# Varying a nanobody against a NUDIX family hydrolase

The target is a NUDIX family hydrolase from Alphaproteobacteria.

Target sequence: MKSRVLNAWTELVRPMFLRPKRTQVAALCLRPATGGPEVLLITSLDTGRWIVPKGWPIEGLSGPETALQEAWEEAGVRRARVEDEPVGVFGYGKRRKNGTVEPVETYVYRMLVDEISDSYPEAGRRKLRWVAPSEAANMVQEPQLQDLLRQL

Starting nanobody, numbered sequentially along the chain: EVQLVESGGGVVQPGRSLRLSCAASGFTVDDYSMHWVRQAPGKGLEWIGNIFFNGNTKYNPSLKSLVTISRDDSTNTLYLQMNSLRAEDTAIYYCARWGKGYEPGGGFEYWGKGTLVTVSS

In silico complex, binder last:
């Protein structure tokens, strides 16, 4: 009994909690538009800078599933077809509550948005914009994210 | 404010089934990844499974055939169905919501007080 409970915790739950503290997952949300595909940018809650939906890996979810959950919570993406492999990675400095800045590596999963809702967890807390990829690249600050956006 | 209240625990004979409930307030359960976790007496926490916003579920492989997680939007309630209960299923059962916290790696930010299930002949 004891060893089975401990093994399940150490094999399934603990590794998820102990994943690199500096790794996040992001959603690169695309939709078709007249001038070509548009990407979704949102403002961060702490600094107001333009970025893509993102967050820490979620217990029990894969990278693509985490990206879907974050796109839902932060931007109202209700349904999307997400790719199984990341299309890229970008780094940034994340401000901690104690004021220090920690480097974070963010894996980006591309997805095609099928349905958006106006009623979602963070509605009204962030600005949202759908823009051409080249414009998005000029709006974000992280060089690797700029490069990903320019390749679309 | 976020609150989670588990119920449905009690003393049950081996081989029986039991459904636990988790009433949520301050948020909509369909919007988040919701989890069940348990802790047997003197043991560490054991993850049971989750259901995320689109209704998909994942389970601890050792429990997969014995449990089912579901939710009801109309009552804002998360459920854990447990079948073929065994003495080793004796534990305090918690529901939890994954949070966005400032700490790296995230974590379960919101927990209920738990509900005790005792499987005893």
């Amino acid at each position: 009994m004891k060893s089975r409970v401990l093994n399940a915790w150490t094999e399934l739950v603990r590794p998820m909690f102990l994943r690199p503290k500096r790794t996040q997952v992001a959603a690169l949300c695309l939709r078709p538009a007249t001038g070509g595909p548009e990407v979704l940018l949102i403002t961060s809650l702490d600094t107001g800078r333009w970025i893509v939906p993102k967050g820490w890996p979620i217990e029990g979810l894969s990278g693509p599933e985490t990206a879907l959950q974050e796109a839902w919570e932060e931007a109202g993406v209700r349904r999307a077809r997400v790719e199984d492999e990341p299309v890229g990675v970008f780094g940034y400095g994340k401000r901690r509550k104690n004021g220090t800045v920690e480097p974070v590596e963010t894996y980006v999963y591309r997805m095609l948005v099928d349905e958006i809702s106006d009623s979602y967890p963070e509605a009204g807390r962030r600005k949202l914009r759908w823009v051409a990829p080249s414009e998005a690249a000029n709006m974000v600050q992280e060089p690797q994210l700029q490069d990903l956006l320019r390749q679309l | 404010e976020v609150q989670l209240v588990e119920s449905g625990g009690g003393v049950v004979q081996p081989g029986r089934s039991l459904r636990l409930s988790c009433a949520a307030s301050g948020f909509t359960v369909d919007d988040y990844s919701m989890h069940w976790v348990r802790q047997a007496p003197g043991k560490g926490l054991e993850w049971i499974g989750n259901i995320f916003f689109n209704g998909n579920t994942k389970y601890n492989p050792s429990l997969k055939s014995l449990v089912t997680i579901s939710r009801d939007d109309s009552t804002n309630t998360l459920y854990l169905q447990m079948n073929s209960l065994r003495a080793e299923d004796t534990a305090i059962y918690y529901c939890a919501r994954w949070g966005k916290g400032y700490e790296p790696g995230g974590g379960f930010e919101y927990w209920g007080k738990g509900t005790l299930v005792t499987v005893s002949s």

All structures and binding effects here are predicted from computer models, and none is measured.

## 1. Y32->L

Binder Y32, in the first binding loop (CDR1), rests against target E73 and P121. Think of Y32->L as a predicted downgrade to binding. The mutant has no reliable pose, so its contacts are unknown, but leucine may be a poor substitute for a flat ring lying against proline. The starting design remains the best so far.

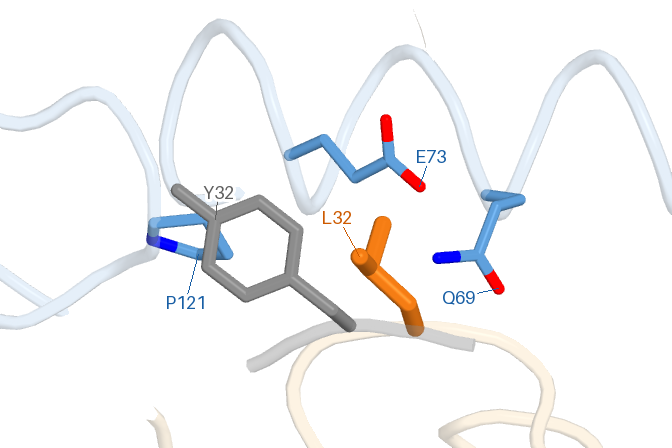
Y32->L near target Q69, E73 and P121, with the old side chain gray, the new one orange and target residues blue. Dashes in these pictures mark polar contacts in a single prediction; a bond that most other predictions lack is treated as absent in the text.

## 2. K58->A/W98->S

Binder K58, in CDR2, forms a salt bridge with target E65 and a hydrogen bond to the backbone of G60. Binder W98, in CDR3, covers target F17, P57, I58 and E59. Predicted affinity after K58->A/W98->S is greatly reduced, and no dependable pose emerges. Losing the charge, the large ring or both could be responsible. Neither replacement is kept.

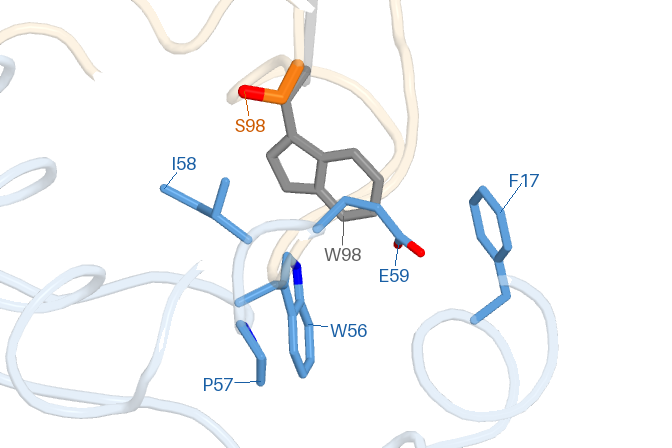
W98->S, with the mutant laid onto the earlier pose, beside target F17, W56, P57, I58 and E59.

## 3. F52->M/F53->V

In CDR2, binder F52 touches target L61 and E65. Its neighbor F53 lies against target L68, Q69, W72 and R78, and makes a backbone hydrogen bond to Q69. Under F52->M/F53->V, modelled affinity moves sharply downward. The mutant cannot be placed with confidence and is set aside. Valine may be too short to span the broad surface beneath position 53, although this pair does not isolate its effect.

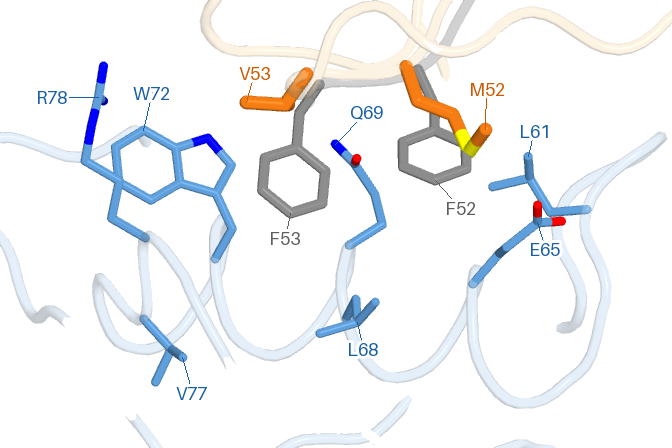
F52->M/F53->V among target L61, E65, L68, Q69, W72, V77 and R78.

## 4. D31->E/E103->S

Binder D31, in CDR1, hydrogen-bonds through its backbone to target Q69 and W72 and touches P121. Binder E103, in CDR3, forms a salt bridge with target R96. Checked in silico, D31->E/E103->S looks like a downgrade and is dropped. Its pose is uncertain. Serine cannot keep the salt bridge, but the longer acid at position 31 may also carry a cost.

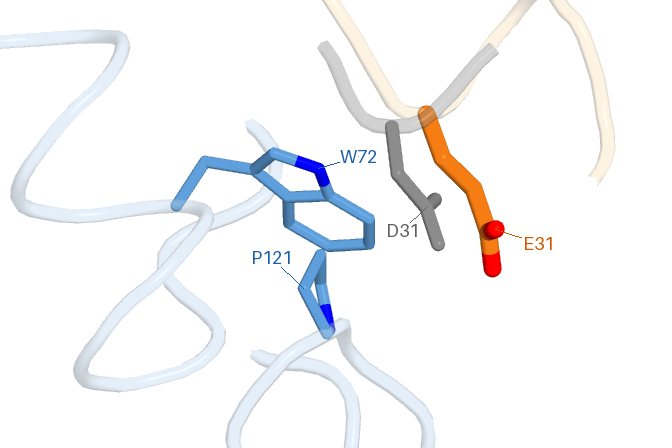
D31->E beside target W72 and P121.

## 5. D31->I/W98->K

Binder D31 meets target Q69, W72 and P121, while binder W98 meets target F17 and the P57 to E59 loop. Judged against the best design so far, D31->I/W98->K confers diminished predicted binding. With no trustworthy pose, the loss cannot be assigned either to the branched side chain at 31 or to the exchange of a ring for a charge at 98. Both original residues stay.

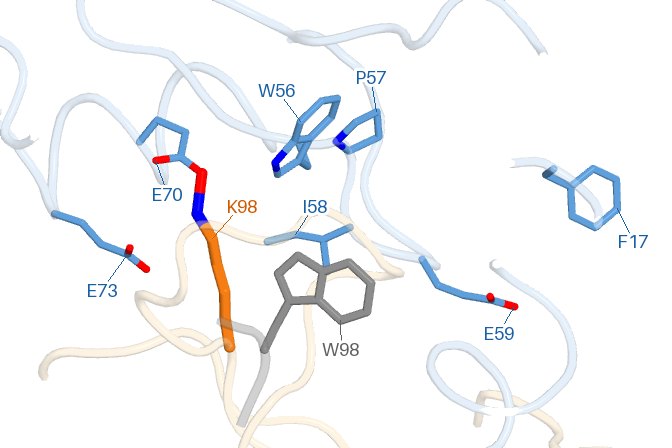
W98->K near target F17, W56, P57, I58, E59, E70 and E73.

## 6. F52->I

The ring of binder F52 sits against target L61 and E65. The computed verdict on F52->I is strongly beneficial, and this mutant becomes the best design so far.

I52 keeps only the L61 contact. Elsewhere, binder S33, K100 and P104 gain packing against target I58, E74 and E102, respectively, while binder K58 loses its hydrogen bond to target G60. A smaller side chain that is still hydrophobic probably lets the other loops settle more closely onto the target.

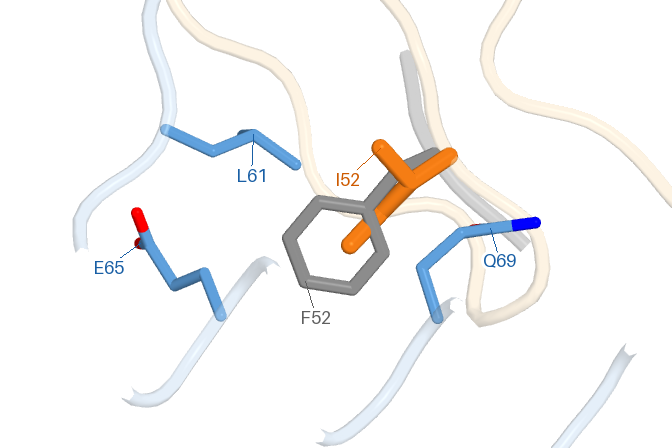
F52->I beside target L61, E65 and Q69.

## 7. W98->G

In the design carrying I52, binder W98 lies along target P57, I58 and E59. Think of W98->G as a large downgrade to predicted binding. No convincing pose is found, and W98 stays. Glycine removes the side chain and makes the backbone more flexible, and this particular design may have too little support elsewhere to compensate.

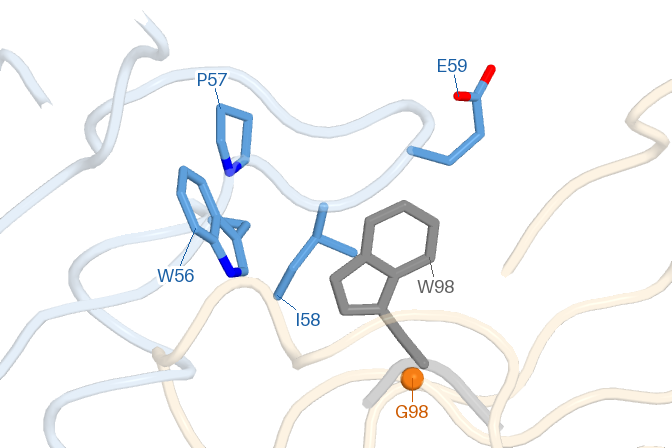
W98->G, with the mutant laid onto the earlier pose, near target W56, P57, I58 and E59.

## 8. N50->I

Binder N50, in CDR2, only grazes target E59 and L61. Predicted affinity after N50->I is essentially unchanged. I50 packs against target L61, and binder W98 gains a hydrogen bond to the backbone of target P57, but binder S33 loses its contact with target I58. These changes may offset one another, and N50 is retained.

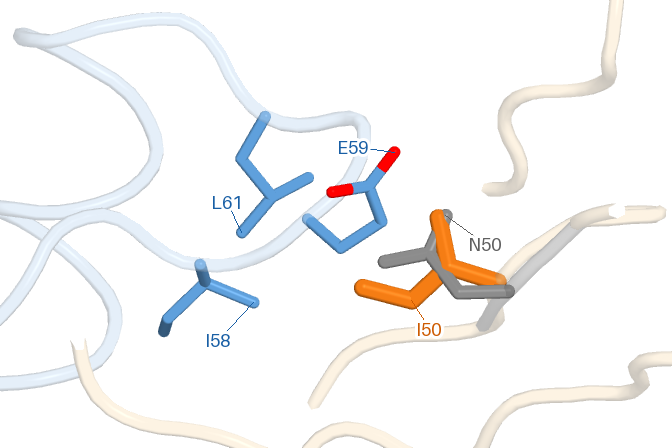
N50->I beside target I58, E59 and L61.

## 9. F53->S

Binder F53 spans target L68, Q69 and W72 on a helix, along with R78 on a strand. Under F53->S, expected affinity moves steeply downward, and the model gives no reliable pose. A small polar serine probably cannot cover the leucine and tryptophan surfaces as a phenyl ring does. The replacement is discarded.

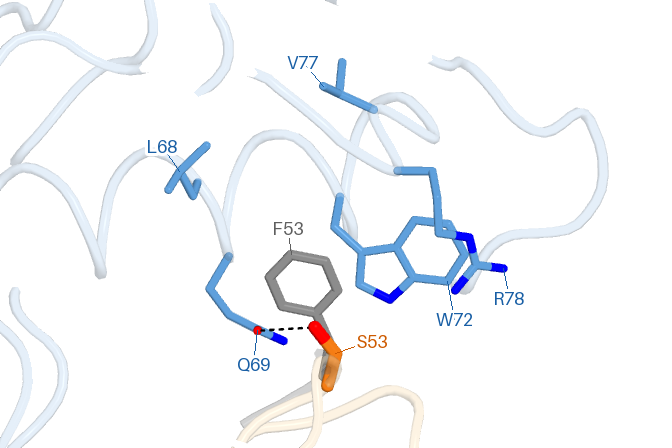
F53->S among target L68, Q69, W72, V77 and R78.

## 10. F53->W

Besides packing against that patch, binder F53 hydrogen-bonds through its backbone to target Q69. Checked in silico, F53->W looks like a major downgrade, so F53 stays. The new contacts cannot be established. Since both serine and the larger tryptophan fare badly, the site seems to select for the size and shape of phenylalanine, and aromatic character alone is not enough.

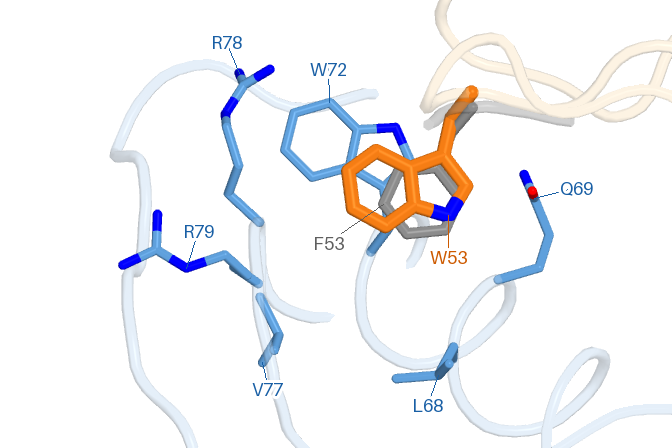
F53->W among target L68, Q69, W72, V77, R78 and R79.

## 11. S33->A/P104->R

Binder S33, in CDR1, touches target I58. Binder P104, in CDR3, nestles against target R22, W56, R96 and E102. Judged against the best design so far, S33->A/P104->R confers improved predicted binding, and both replacements are carried forward.

A33 only brushes target I58, Q69 and E73, while R104 makes a backbone hydrogen bond to target R22. Binder N50 also gains a hydrogen bond to the backbone of target E59. Removing proline may free the CDR3 backbone to meet the target, but neither replacement is tested alone, so the credit belongs to the pair.

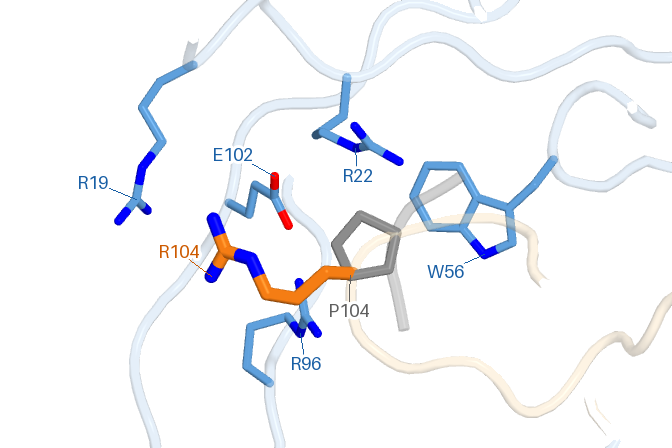
P104->R near target R19, R22, W56, R96 and E102.

## 12. K100->V

Binder K100, in CDR3, forms salt bridges with E70 and E74 on the target helix. The computed verdict on K100->V is strongly detrimental, and lysine stays.

In a shifted pose, V100 touches target I58, E70 and E73 and shares a backbone-to-backbone hydrogen bond with target W56. Binder Y102 reaches target S44 and binder K58 meets target L61, but binder E103 loses target R96 and K97. The new contacts apparently cannot make up for removing a positive charge from an acidic patch.

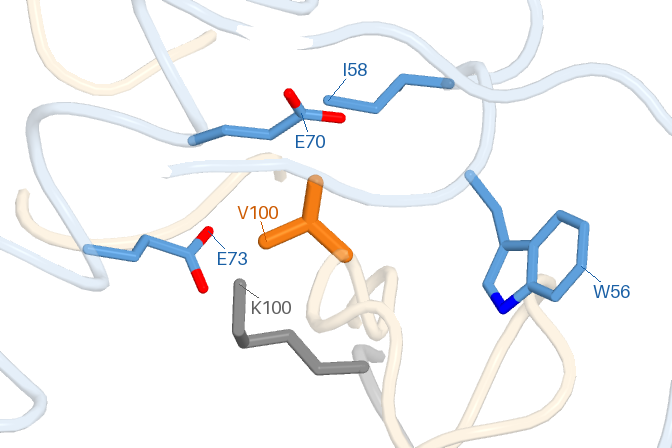
K100->V, with the old binder laid onto the new pose, near target W56, I58, E70 and E73.

## 13. H35->Y

Binder H35, in CDR1, leans on target E59. Think of H35->Y as a severe downgrade to modelled binding. Y35 keeps that contact and adds a hydrogen bond to the E59 backbone, but the pose moves. Although binder K58 regains its bond to target G60, binder W47 loses target E59 and G60, and binder N50 loses its bond to E59. The larger ring probably displaces its neighbors from this target loop, and H35 is kept.

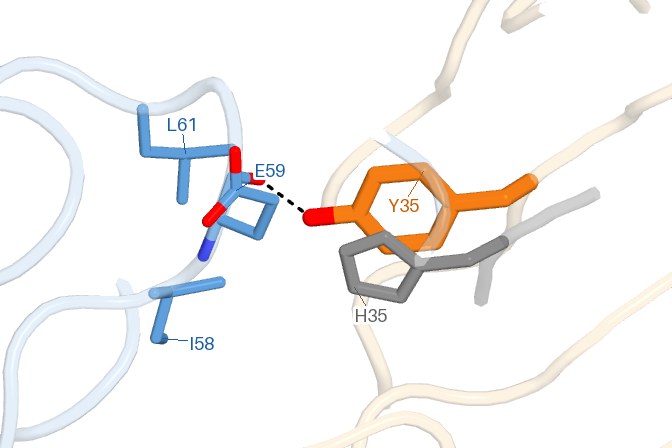
H35->Y beside target I58, E59 and L61.

## 14. D31->Y

Binder D31 still touches target P121 and bonds through its backbone to target Q69 and W72. Computed affinity after D31->Y is about the same, so D31 remains. Y31 preserves those bonds, packs against target W72, Y120 and P121, and hydrogen-bonds to S119. The added contacts do not explain the neutral result, a reminder that a fuller interface need not be a better one.

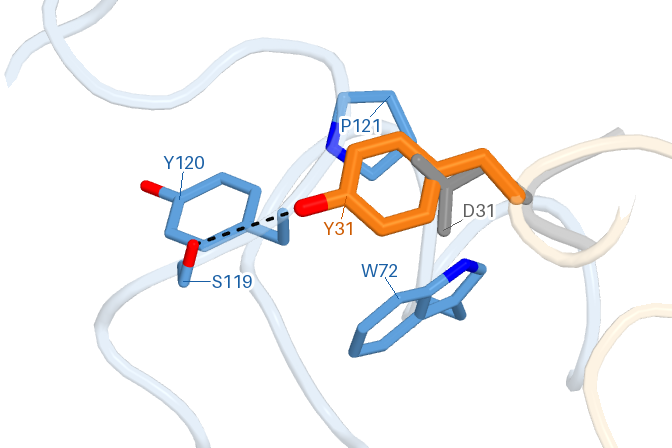
D31->Y beside target W72, S119, Y120 and P121.

## 15. K58->N

Binder K58 pairs its charge with target E65. Under K58->N, predicted affinity hardly moves. N58 hydrogen-bonds to target E65 and touches G60, while binder W98 loses its contact with target P57. A neutral polar side chain seems able to stand in for this salt bridge. With no clear gain, K58 stays.

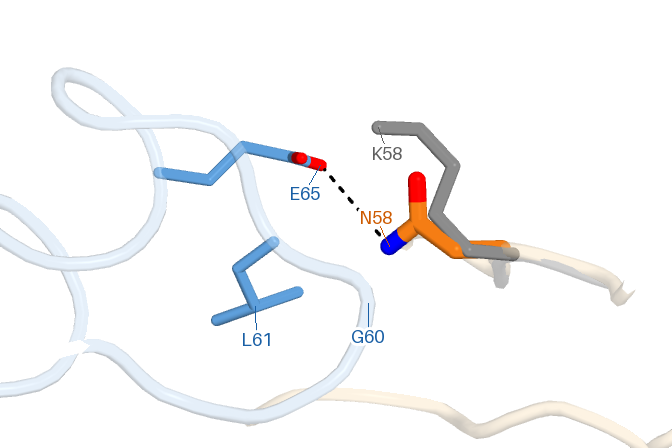
K58->N near target G60, L61 and E65.

## 16. N56->L

Binder N56, in CDR2, has no consistent contact with the target. Checked in silico, N56->L looks like an upgrade, and the mutant becomes the best design so far. The pose shifts, and L56 packs against target E65. Leucine may be using the nonpolar stem of the glutamate, although the repositioning could also contribute.

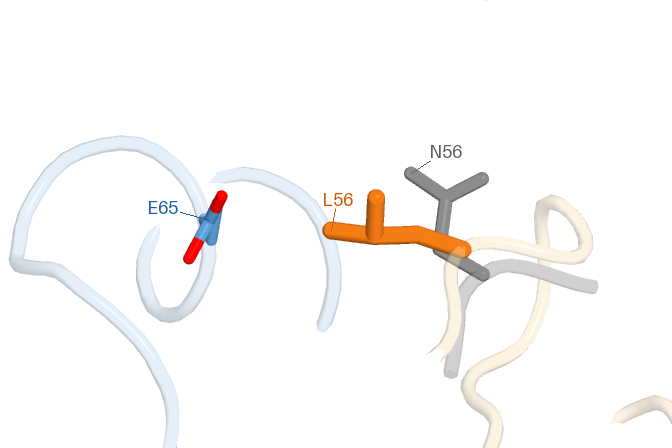
N56->L beside target E65.

## 17. W98->G

Binder W98 still covers target P57, I58 and E59, now in a design that also carries A33, L56 and R104. Judged against the best design so far, W98->G confers no appreciable change in predicted binding, and W98 is retained.

G98 makes no lasting target contact, and the pose shifts. The same replacement is very costly in mutant 7, so the intervening changes may have reduced the reliance on this ring, though the contacts do not show how. The effect of a replacement can depend on the design that receives it.

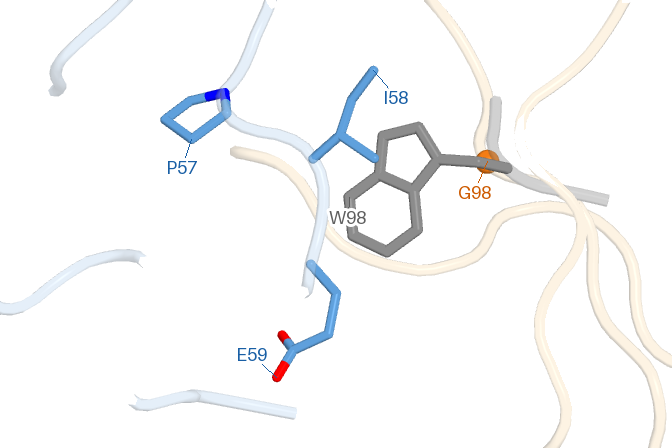
W98->G near target P57, I58 and E59.

## The final design and what the target favors

The best design overall is mutant 16, which carries S33->A/F52->I/N56->L/P104->R. It has a confidently modelled interface and is predicted to bind far better than the start.

Final sequence: EVQLVESGGGVVQPGRSLRLSCAASGFTVDDYAMHWVRQAPGKGLEWIGNIIFNGLTKYNPSLKSLVTISRDDSTNTLYLQMNSLRAEDTAIYYCARWGKGYERGGGFEYWGKGTLVTVSS

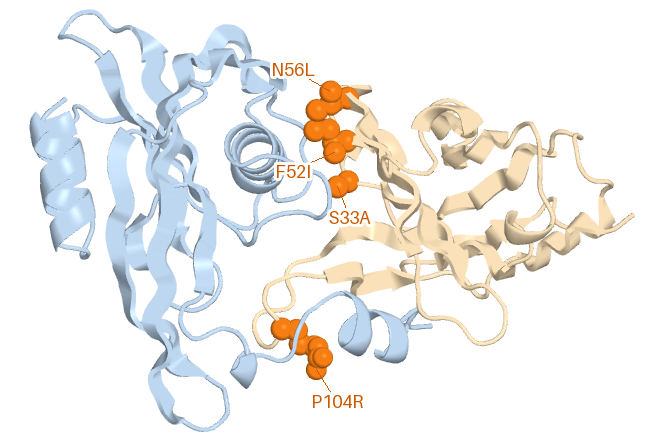
The final complex, with the target pale blue, the binder pale orange and side chains that differ from the start as orange spheres.

The predictions favor a binder that holds both the target helix from E65 to E74 and the preceding loop from P57 to L61. On the helix, the clearest preferences are phenylalanine at binder position 53, against target L68, Q69 and W72, and lysine at binder position 100. In the final model, that lysine pairs with target E70, E74 and the nearby E122, despite the like charge of target R126 close by. Binder position 32 favors tyrosine over leucine against target E73 and P121, and binder position 56 favors leucine over asparagine beside target E65.

Along the target loop, the models prefer a compact hydrophobic isoleucine at binder position 52 against target L61, with binder H35, W47, N50 and F108 gathered around target E59. Binder A33 and R104 are favored as a pair. There is some latitude for tyrosine at binder position 31, isoleucine at 50 and asparagine at 58, while the need for W98 depends on the rest of the design.

The predictions argue against making binder F53 much smaller or larger, exchanging the charge of K100 for a small hydrophobic group, or crowding position 35 with tyrosine. They favor side chains that fit their own sites while leaving the neighboring contacts largely in place.